# Interface replacements in an antibody against a TlpA family disulfide reductase

The starting design is an antibody Fv directed at a TlpA family protein disulfide reductase from Bacteroidota, or possibly one domain of it.

Target sequence: MPGPDGKVRKLSSYKGKVVLIDFWASWCGPCRKANPMVVDIYNRYKSKGFDVFSVSLDGVDSRTSAQIQDQQQLNQIIDQQKTRWLAAIQQDQLTWDGHVSDLKKWECAPAQEYGVRSIPQTFLVGRDGKIVALNPKFDLEEQVKKYL

Starting design: VH: EVQLQQSGPELVQPGASVKISCKTSGYTSDDYVTHWVKQSHGKSLEWIGGILPKIDLTSYKQSFKDKATLTVDKSSSTAYMELNSLTSEDSAVYYCATGPLEYWGQGTLVTVSA VL: DILLTQSPAILSVSPGERVSFSCRASQSISIFLHWFQQRINGSPRLLIEYATDLKSGIPSRFSGSGSGTDFTLTINSVESEDIADYYCQQFYNYPSTFGSGTKLEIK

Co-folded model of the target and the binder:
Amino acid sequence: MPGPDGKVRKLSSYKGKVVLIDFWASWCGPCRKANPMVVDIYNRYKSKGFDVFSVSLDGVDSRTSAQIQDQQQLNQIIDQQKTRWLAAIQQDQLTWDGHVSDLKKWECAPAQEYGVRSIPQTFLVGRDGKIVALNPKFDLEEQVKKYL
Amino acid sequence: EVQLQQSGPELVQPGASVKISCKTSGYTSDDYVTHWVKQSHGKSLEWIGGILPKIDLTSYKQSFKDKATLTVDKSSSTAYMELNSLTSEDSAVYYCATGPLEYWGQGTLVTVSA
Amino acid sequence: DILLTQSPAILSVSPGERVSFSCRASQSISIFLHWFQQRINGSPRLLIEYATDLKSGIPSRFSGSGSGTDFTLTINSVESEDIADYYCQQFYNYPSTFGSGTKLEIK
């Protein structure tokens, strides 16, 4: 999926690292409140092989896009959602490279693949690419240290 | 103890440019977002833009897109904001901030005199 | 742009009194609102995150409440060091915007 710069980023490139896959959105209050903890752990463990791969559910789903008949108006709404996503990255100091969104909300392919039906939702992936923890929260640091 | 140290006050003529520096020290991350905020005398705060150089992400409020240019020198941990084509409406205190607007510089007064 | 309207413009109270600051948004901003204090000649200081979450190191006499369009900052018992301007900030939508401010004075 494309990142903020339009370049595609892939989870497979993170093999060999302990990776937190973070499904979130700029409009998700609980996601935003959790971000400072993730930022703290990222900054403390990034040099030891920890990284974050954030999948944003910002954007417009097919039901909303079908209600907007003017393509130029639809493009403007999608651009507003993209701008909102990027502003949230800056506001919350999410300085890691692994940010992706196809701007399709819940129709996002990774969310469907991982069975994500609510956010925030996270998966901790070990260095071998296997999921080692589902939705770690207050124990995130302990889990990260365990698998580094 | 994160500290943001801004360059000193500027007195400039209309039409000139000014470049304000913001040096960050004590931050636990090598990568950080720097925000810039304007405060005209006796007025509220106005977000100008933000820069995250690691992922080449620079954002501007639309009204500042042709007025301000944000850059970062990573080797010195110094962010810069250049304001061009100055007018009296640009006279203000300009702040840099980082974190989720938790850490602020001391402000740089820019005065544009006729 | 989302307009934040703060009222009143000036609050004048006696030490020890309870004071409340109002911030109203021109559209729903959910809980995406911060409160800042700015003393004279000082830089803004973050007090409350996400409408209700007291920032570490901020005295417990400060509290925040509200969601959607109506938000309140409260000081339970005002102290002389609380003399400052107070601003709300929304970060729900681009661009982030600040309220007009409320000046707190101590009689």
């Amino acid at each position: 999926m494309p990142g903020p710069d339009g370049k595609v980023r892939k989870l497979s490139s993170y093999k060999g690292k302990v990776v937190l896959i973070d499904f979130w959105a700029s409009w998700c209050g609980p996601c935003r409140k959790a971000n400072p903890m993730v930022v703290d752990i990222y900054n403390r463990y990034k040099s030891k092989g920890f990284d974050v791969f954030s999948v944003s559910l910002d954007g417009v789903d097919s039901r909303t896009s079908a209600q907007i008949q003017d393509q130029q108006q639809l493009n403007q709404i999608i651009d507003q959602q993209k701008t909102r996503w990027l502003a949230a990255i800056q506001q919350d100091q999410l300085t890691w490279d692994g940010h992706v969104s196809d701007l399709k909300k819940w129709e996002c392919a990774p969310a469907q693949e991982y069975g994500v039906r609510s956010i925030p939702q996270t998966f901790l992936v070990g260095r071998d690419g296997k999921i080692v923890a589902l939705n770690p929260k207050f124990d995130l640091e302990e889990q990260v240290k365990k698998y580094l | 103890e994160v500290q943001l140290q801004q360059s000193g006050p500027e007195l400039v003529q209309p039409g000139a440019s000014v470049k304000i520096s913001c040096k960050t020290s004590g931050y636990t991350s090598d990568d950080y977002v720097t925000h810039w905020v304007k405060q005209s005398h006796g007025k509220s705060l106005e977000w100008i833009g933000g820069i995250l150089p690691k992922i080449d992400l620079t954002s501007y409020k639309q009204s500042f897109k042709d007025k301000a240019t944000l850059t970062v020198d990573k080797s010195s941990s110094t962010a810069y904001m250049e304001l061009n084509s100055l007018t009296s409406e640009d006279s203000a205190v300009y702040y840099c901030a980082t974190g989720p607007l938790e850490y602020w510089g001391q402000g740089t007064l820019v005065t544009v005199s006729a | 742009d989302i307009l934040l309207t703060q009222s009143p413009a000036i609050l004048s109270v006696s030490p020890g009194e309870r004071v409340s600051f109002s911030c109203r948004a021109s559209q729903s901003i959910s809980i995406f609102l911060h409160w800042f204090q700015q003393r004279i000649n000082g830089s803004p200081r973050l007090l409350i995150e996400y409408a209700t979450d007291l920032k570490s190191g901020i005295p417990s006499r400060f509290s925040g409440s509200g969601s959607g369009t109506d938000f309140t900052l409260t000081i339970n018992s005002v102290e002389s060091e609380d003399i400052a301007d107070y601003y709300c900030q929304q970060f729900y939508n681009y661009p982030s915007t600040f309220g007009s401010g409320t000046k707190l004075e101590i009689k």

Heavy- and light-chain residues carry the prefixes H: and L: and are numbered sequentially along each chain, not by an antibody scheme; unprefixed residues belong to the target. All structures and binding outcomes here are computed, not measured.

The heavy chain lies against the helix bearing Gln90 and the following loop, from Gln93 to Asp97, and also reaches Tyr42, Asn43 and Lys46. The light chain covers Trp27, Gly29, Arg32 and Lys33, while its CDR-L3 meets Thr83, Arg84 and Gln91. Each variant is built on, and compared with, the best design so far, called the template.

## L:Ser96 to Leu

The L:Ser96 to Leu variant should bind the target more tightly than the starting design. In CDR-L3, the serine has no persistent contact, and leucine only grazes Gln91. The benefit may be indirect: H:Tyr27 and H:Pro100 engage Gln93 and L:Asn93 packs against Arg84, although H:His35 lets go of Gln90. This variant becomes the template.

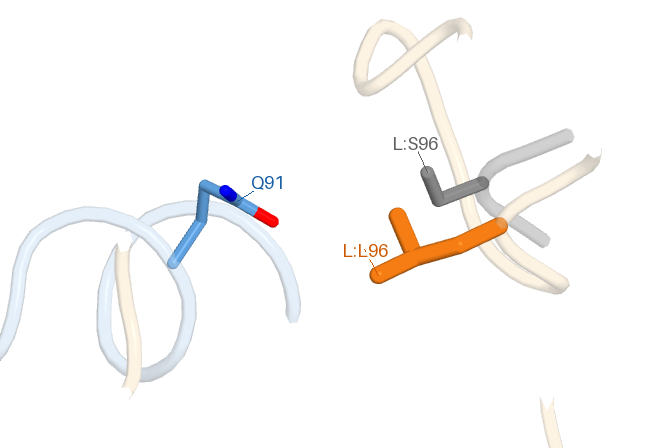
L:Ser96 to Leu beside Gln91, with the old side chain gray, the new one orange and target residues blue. Here and below, any dashes link polar atoms that lie close in one sampled model; some don't hold up in repeat predictions, and the text doesn't count them.

## H:Ile55 to Leu

For H:Ile55 to Leu, the model indicates improved binding. This CDR-H2 position exchanges packing against Asp97 for packing against Thr95, and neighbouring H:Lys54 gains packing and a hydrogen bond to the Thr95 backbone. Since the two side chains are isomers, a better-fitting shape is the likely explanation. The replacement is carried forward.

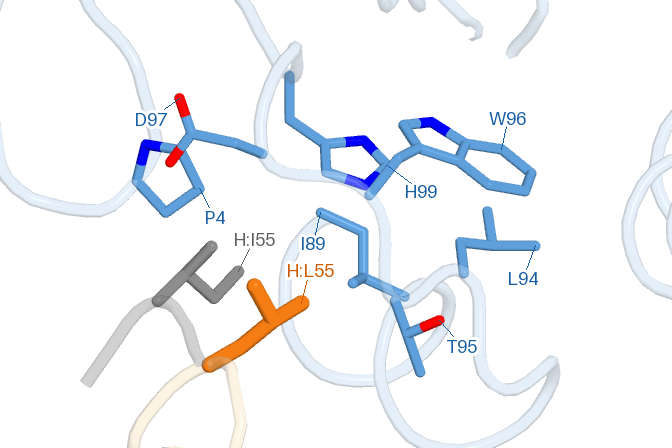
H:Ile55 to Leu near Thr95, Trp96 and Asp97.

## L:Asn93 to Tyr and L:Tyr94 to Leu

With L:Asn93 to Tyr and L:Tyr94 to Leu together, predicted binding worsens. In CDR-L3, L:Tyr93 keeps the packing against Arg84 but lacks asparagine's hydrogen bond. L:Leu94 rests on Thr83 and Ala87, whereas the tyrosine covers Ala87, Gln90 and Gln91 and hydrogen-bonds to Gln90. Lost polar contacts may be responsible, but neither replacement can be blamed individually. The template stands.

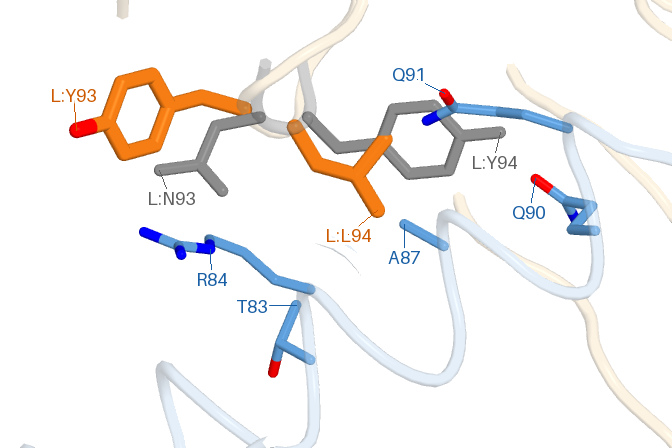
L:Asn93 to Tyr and L:Tyr94 to Leu along Thr83, Arg84, Ala87, Gln90 and Gln91.

## L:Tyr92 to Phe

The L:Tyr92 to Phe variant should bind about as well as the template. Either ring packs against Arg84 from CDR-L3, suggesting that the hydroxyl contributes little. Tyrosine is retained.

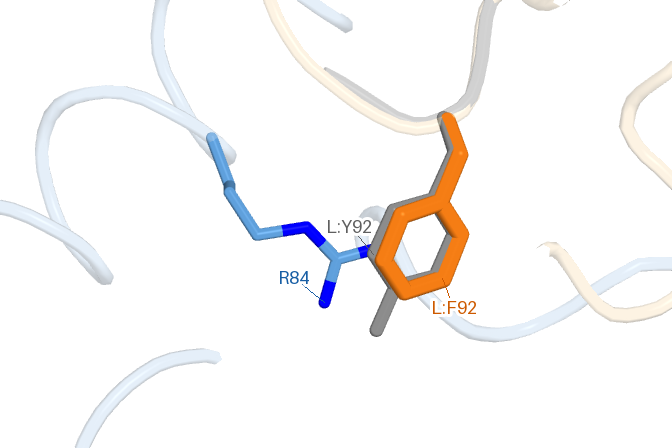
L:Tyr92 to Phe beside Arg84.

## L:Phe32 to Tyr

The model gives greatly impaired binding for L:Phe32 to Tyr. The CDR-L1 phenylalanine packs across Trp27, Gly29 and Arg32. Tyrosine hydrogen-bonds to the backbone of Ser26, Trp27 and Gly29, but keeps only the Trp27 packing. Accommodating the hydroxyl probably displaces the ring, at a cost the new bonds do not repay. The replacement is dropped.

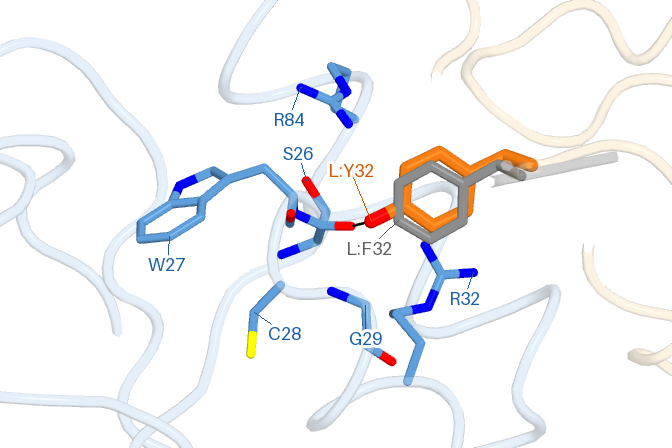
L:Phe32 to Tyr among Ser26, Trp27, Gly29 and Arg32.

## H:Gly99 to Val

Predicted binding holds steady with H:Gly99 to Val. The CDR-H3 glycine makes a backbone hydrogen bond with Gln93, which valine merely brushes. The position appears to tolerate a small branched side chain without profiting from it, and glycine stays.

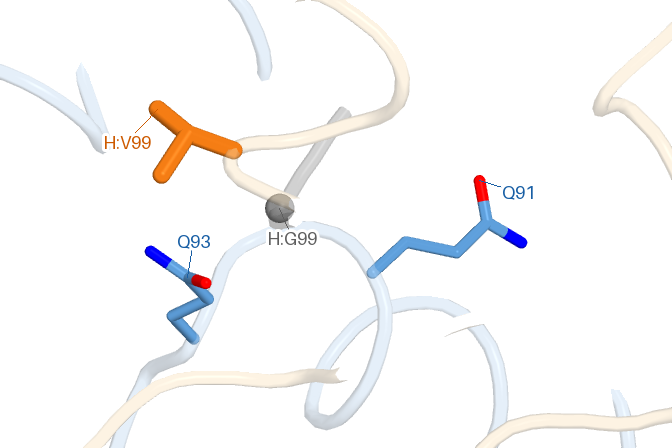
H:Gly99 to Val near Gln91 and Gln93.

## L:Tyr50 to Glu

The L:Tyr50 to Glu variant should bind far less tightly than the template. The CDR-L2 tyrosine lies against Arg32 and Lys33. Although glutamate complements their charge, the variant has no reliable modelled pose, so its contacts cannot be read. Plausibly these long side chains need a broad ring to rest on. The template is kept.

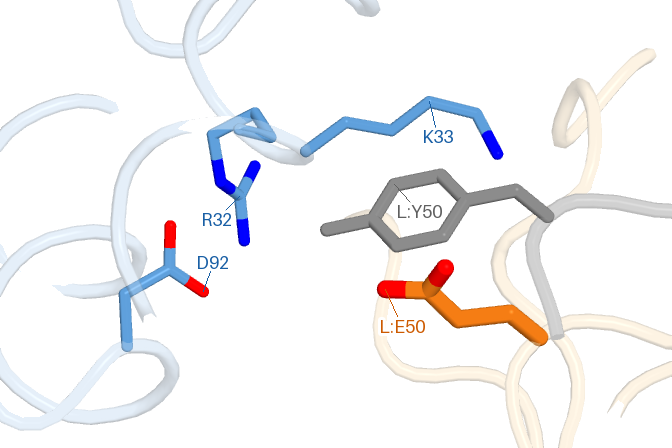
L:Tyr50 to Glu near Arg32, Lys33 and Asp92.

## H:Leu52 to Val

Modelling H:Leu52 to Val yields impaired binding. In CDR-H2, leucine spans Gln90 and Thr95, while the shorter valine reaches only Gln90. Hydrogen bonds from H:Val33 to Gln93, H:Gly50 to Gln90 and H:Lys54 to Thr95 also disappear, suggesting that leucine helps seat the surrounding loops. Leucine remains.

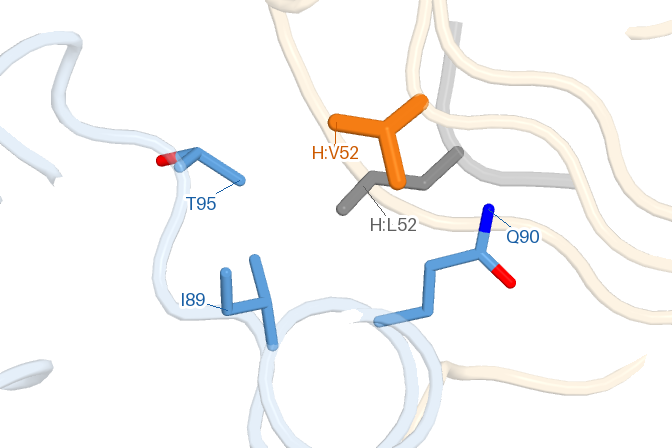
H:Leu52 to Val near Ile89, Gln90 and Thr95.

## L:Phe32 to Ser

With L:Phe32 to Ser, the prediction is much worse binding. Serine removes the ring that covers Trp27, Gly29 and Arg32, and the model cannot place the variant with confidence. Together with the tyrosine result, this suggests that the site depends on a closely fitted nonpolar ring. The template is unchanged.

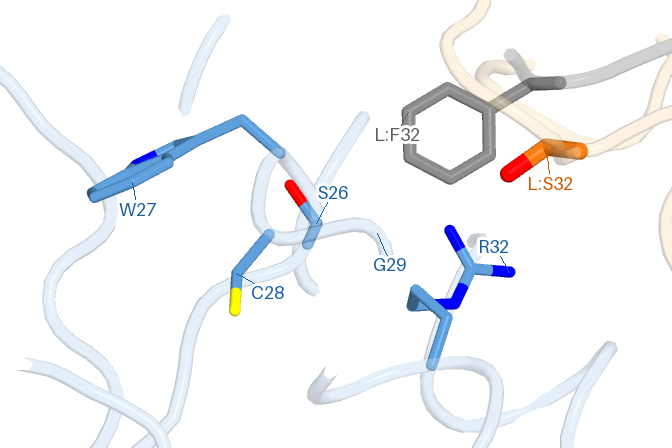
L:Phe32 to Ser near Trp27, Gly29 and Arg32.

## H:Leu52 to His

The H:Leu52 to His variant is expected to bind much less tightly than the template. Histidine preserves the packing against Gln90 and Thr95 and adds a hydrogen bond to the Leu94 backbone, so its own contacts do not explain the decline. As with valine, the H:Gly50 bond to Gln90 is lost, perhaps because neither substitute reproduces leucine's shape. The variant is set aside.

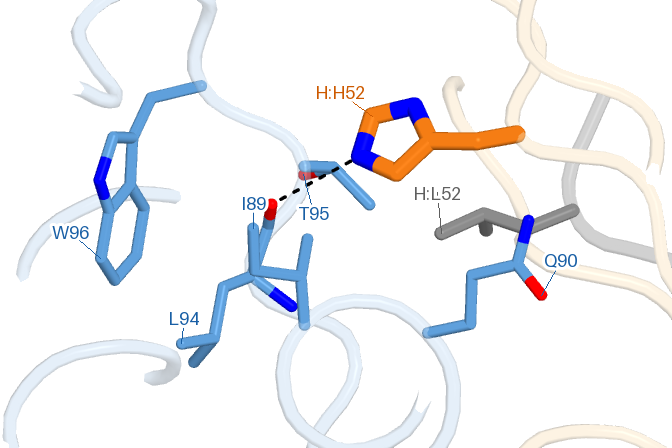
H:Leu52 to His near Gln90, Leu94 and Thr95.

## H:Gly50 to Asn

For H:Gly50 to Asn, computed binding is impaired. The CDR-H2 glycine bonds to Gln90 through its backbone; asparagine offers a side-chain hydrogen bond and packing instead. Meanwhile L:Tyr94 leaves Gln91 and picks up Thr83, hinting that the added bulk disturbs the neighbouring light chain. Glycine is retained.

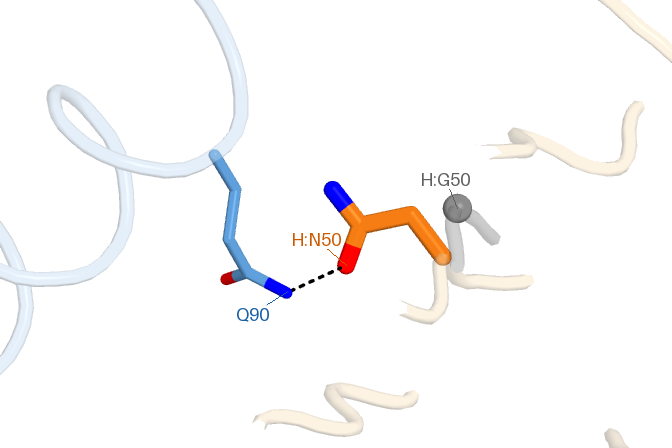
H:Gly50 to Asn beside Gln90.

## L:Phe91 to Glu

Predicted binding worsens sharply with L:Phe91 to Glu. In the template, this CDR-L3 ring touches Arg32 and Gln91 only lightly. Glutamate forms a salt bridge with Arg32 and packs against Gln91, but also approaches the negatively charged Asp92. Repulsion and the cost of burying a carboxylate may outweigh the bridge. The replacement is not kept.

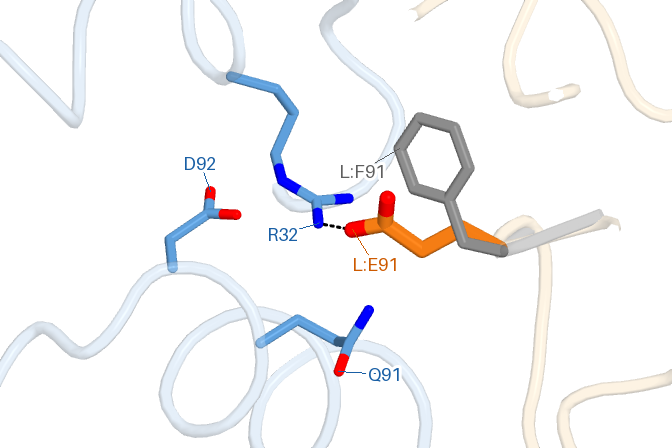
L:Phe91 to Glu among Arg32, Gln91 and Asp92.

## H:Ser29 to Leu

The H:Ser29 to Leu variant should match the template in binding. The CDR-H1 serine now scarcely meets Asn43, and leucine finds no lasting partner. Nearby changes may cancel: H:Asp31 gains a salt bridge with Lys46 but loses its packing against Thr95. Serine stays.

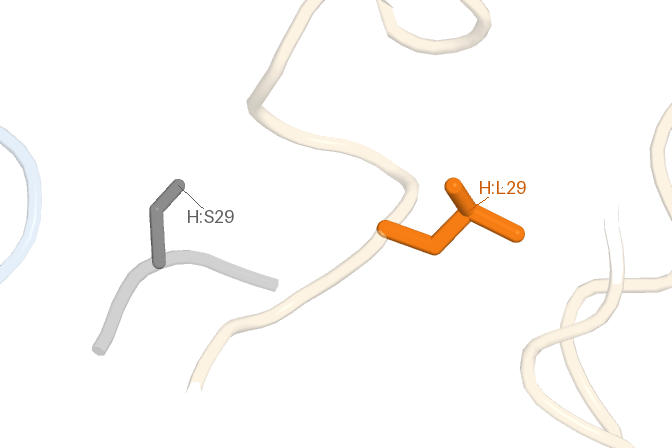
H:Ser29 to Leu, with the old binder laid onto the new pose and no target residue close enough to draw.

## H:Gly50 to Arg

Modelling H:Gly50 to Arg gives severely impaired binding. Like asparagine, arginine packs against and hydrogen-bonds to Gln90, but H:Leu57 and L:Tyr94 lose contacts with that residue, and H:Leu52 loses Thr95. The larger side chain does more harm, consistent with crowding around Gln90. The template stands.

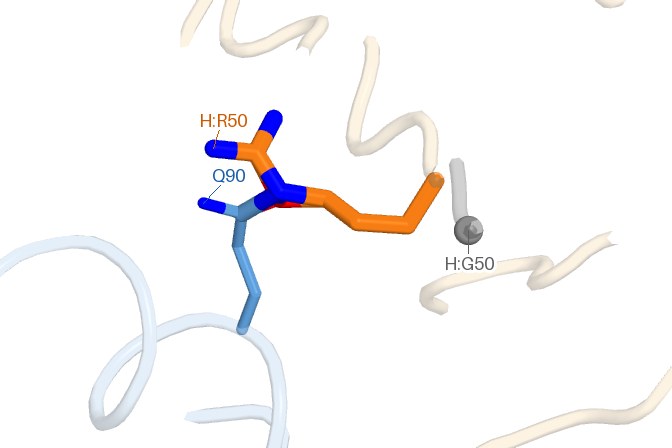
H:Gly50 to Arg beside Gln90.

## H:Tyr32 to Ile and H:Thr58 to Tyr

With H:Tyr32 to Ile and H:Thr58 to Tyr together, predicted binding improves. In CDR-H1, isoleucine gives up tyrosine's faint contact with Gln93; in CDR-H2, the new tyrosine skims Gln90 just as threonine does. Elsewhere, H:Leu57 regains packing against Leu86, and H:Lys54 no longer sits near the like-charged Lys46, though H:Val33 loses its bond to Gln93. The benefit seems indirect and cannot be assigned to either replacement alone. Both are carried forward.

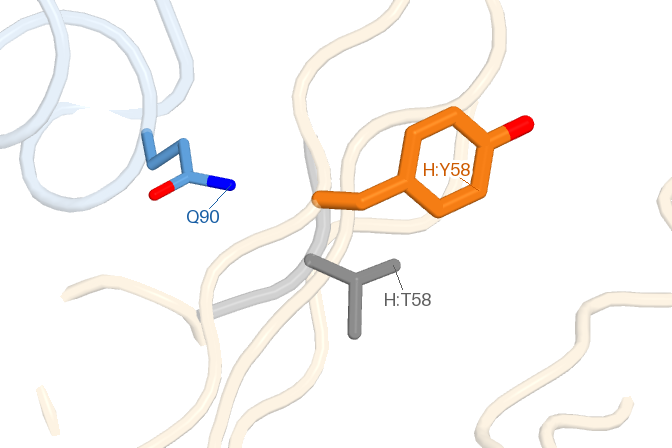
H:Thr58 to Tyr beside Gln90.

## The final design

The best design overall combines L:Ser96 to Leu, H:Ile55 to Leu, H:Tyr32 to Ile and H:Thr58 to Tyr. It is predicted to bind far better than the starting design, with a confidently modelled interface.

Final design: VH: EVQLQQSGPELVQPGASVKISCKTSGYTSDDIVTHWVKQSHGKSLEWIGGILPKLDLYSYKQSFKDKATLTVDKSSSTAYMELNSLTSEDSAVYYCATGPLEYWGQGTLVTVSA VL: DILLTQSPAILSVSPGERVSFSCRASQSISIFLHWFQQRINGSPRLLIEYATDLKSGIPSRFSGSGSGTDFTLTINSVESEDIADYYCQQFYNYPLTFGSGTKLEIK

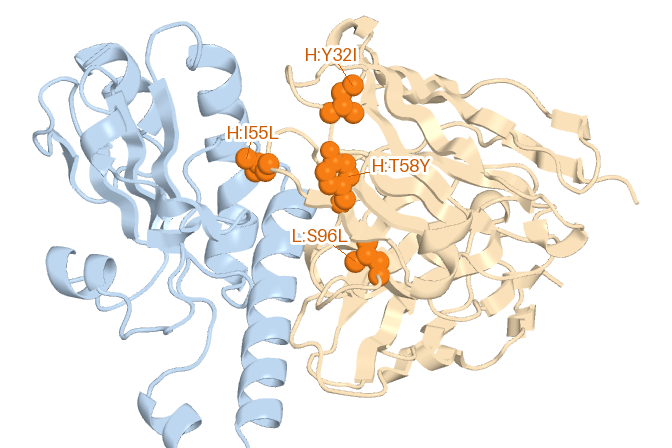
The final complex, with the target pale blue, the binder pale orange and side chains that differ from the start as orange spheres.

## What the target wants from a binder

On the light chain, the predictions favor aromatic packing: phenylalanine at L:32 over Trp27, Gly29 and Arg32, tyrosine at L:50 against Arg32 and Lys33, phenylalanine at L:91, and either ring at L:92 against Arg84. L:Asp53 supplies a salt bridge to Lys33, and L:Asn93 and L:Tyr94 are favored over the alternative pair tried.

On the heavy chain, they favor glycine at H:50, leaving room for H:Leu57, H:Ser59 and L:Tyr94 to engage Gln90, and leucines at H:52 and H:55 beside the Thr95 loop. H:Lys54 bonds to Tyr42 and the Thr95 backbone, and H:Asp30 pairs with Lys46. The gains come largely from positions with little direct contact, namely L:Leu96 and the H:Ile32 and H:Tyr58 pair, while H:29 and H:99 tolerate the replacements tried.

The predictions argue against bulk at H:50, a shorter or polar side chain at H:52, tyrosine or serine at L:32, and glutamate at L:50 or L:91. On this surface, a new hydrogen bond or salt bridge is not expected to compensate for a disturbed fit.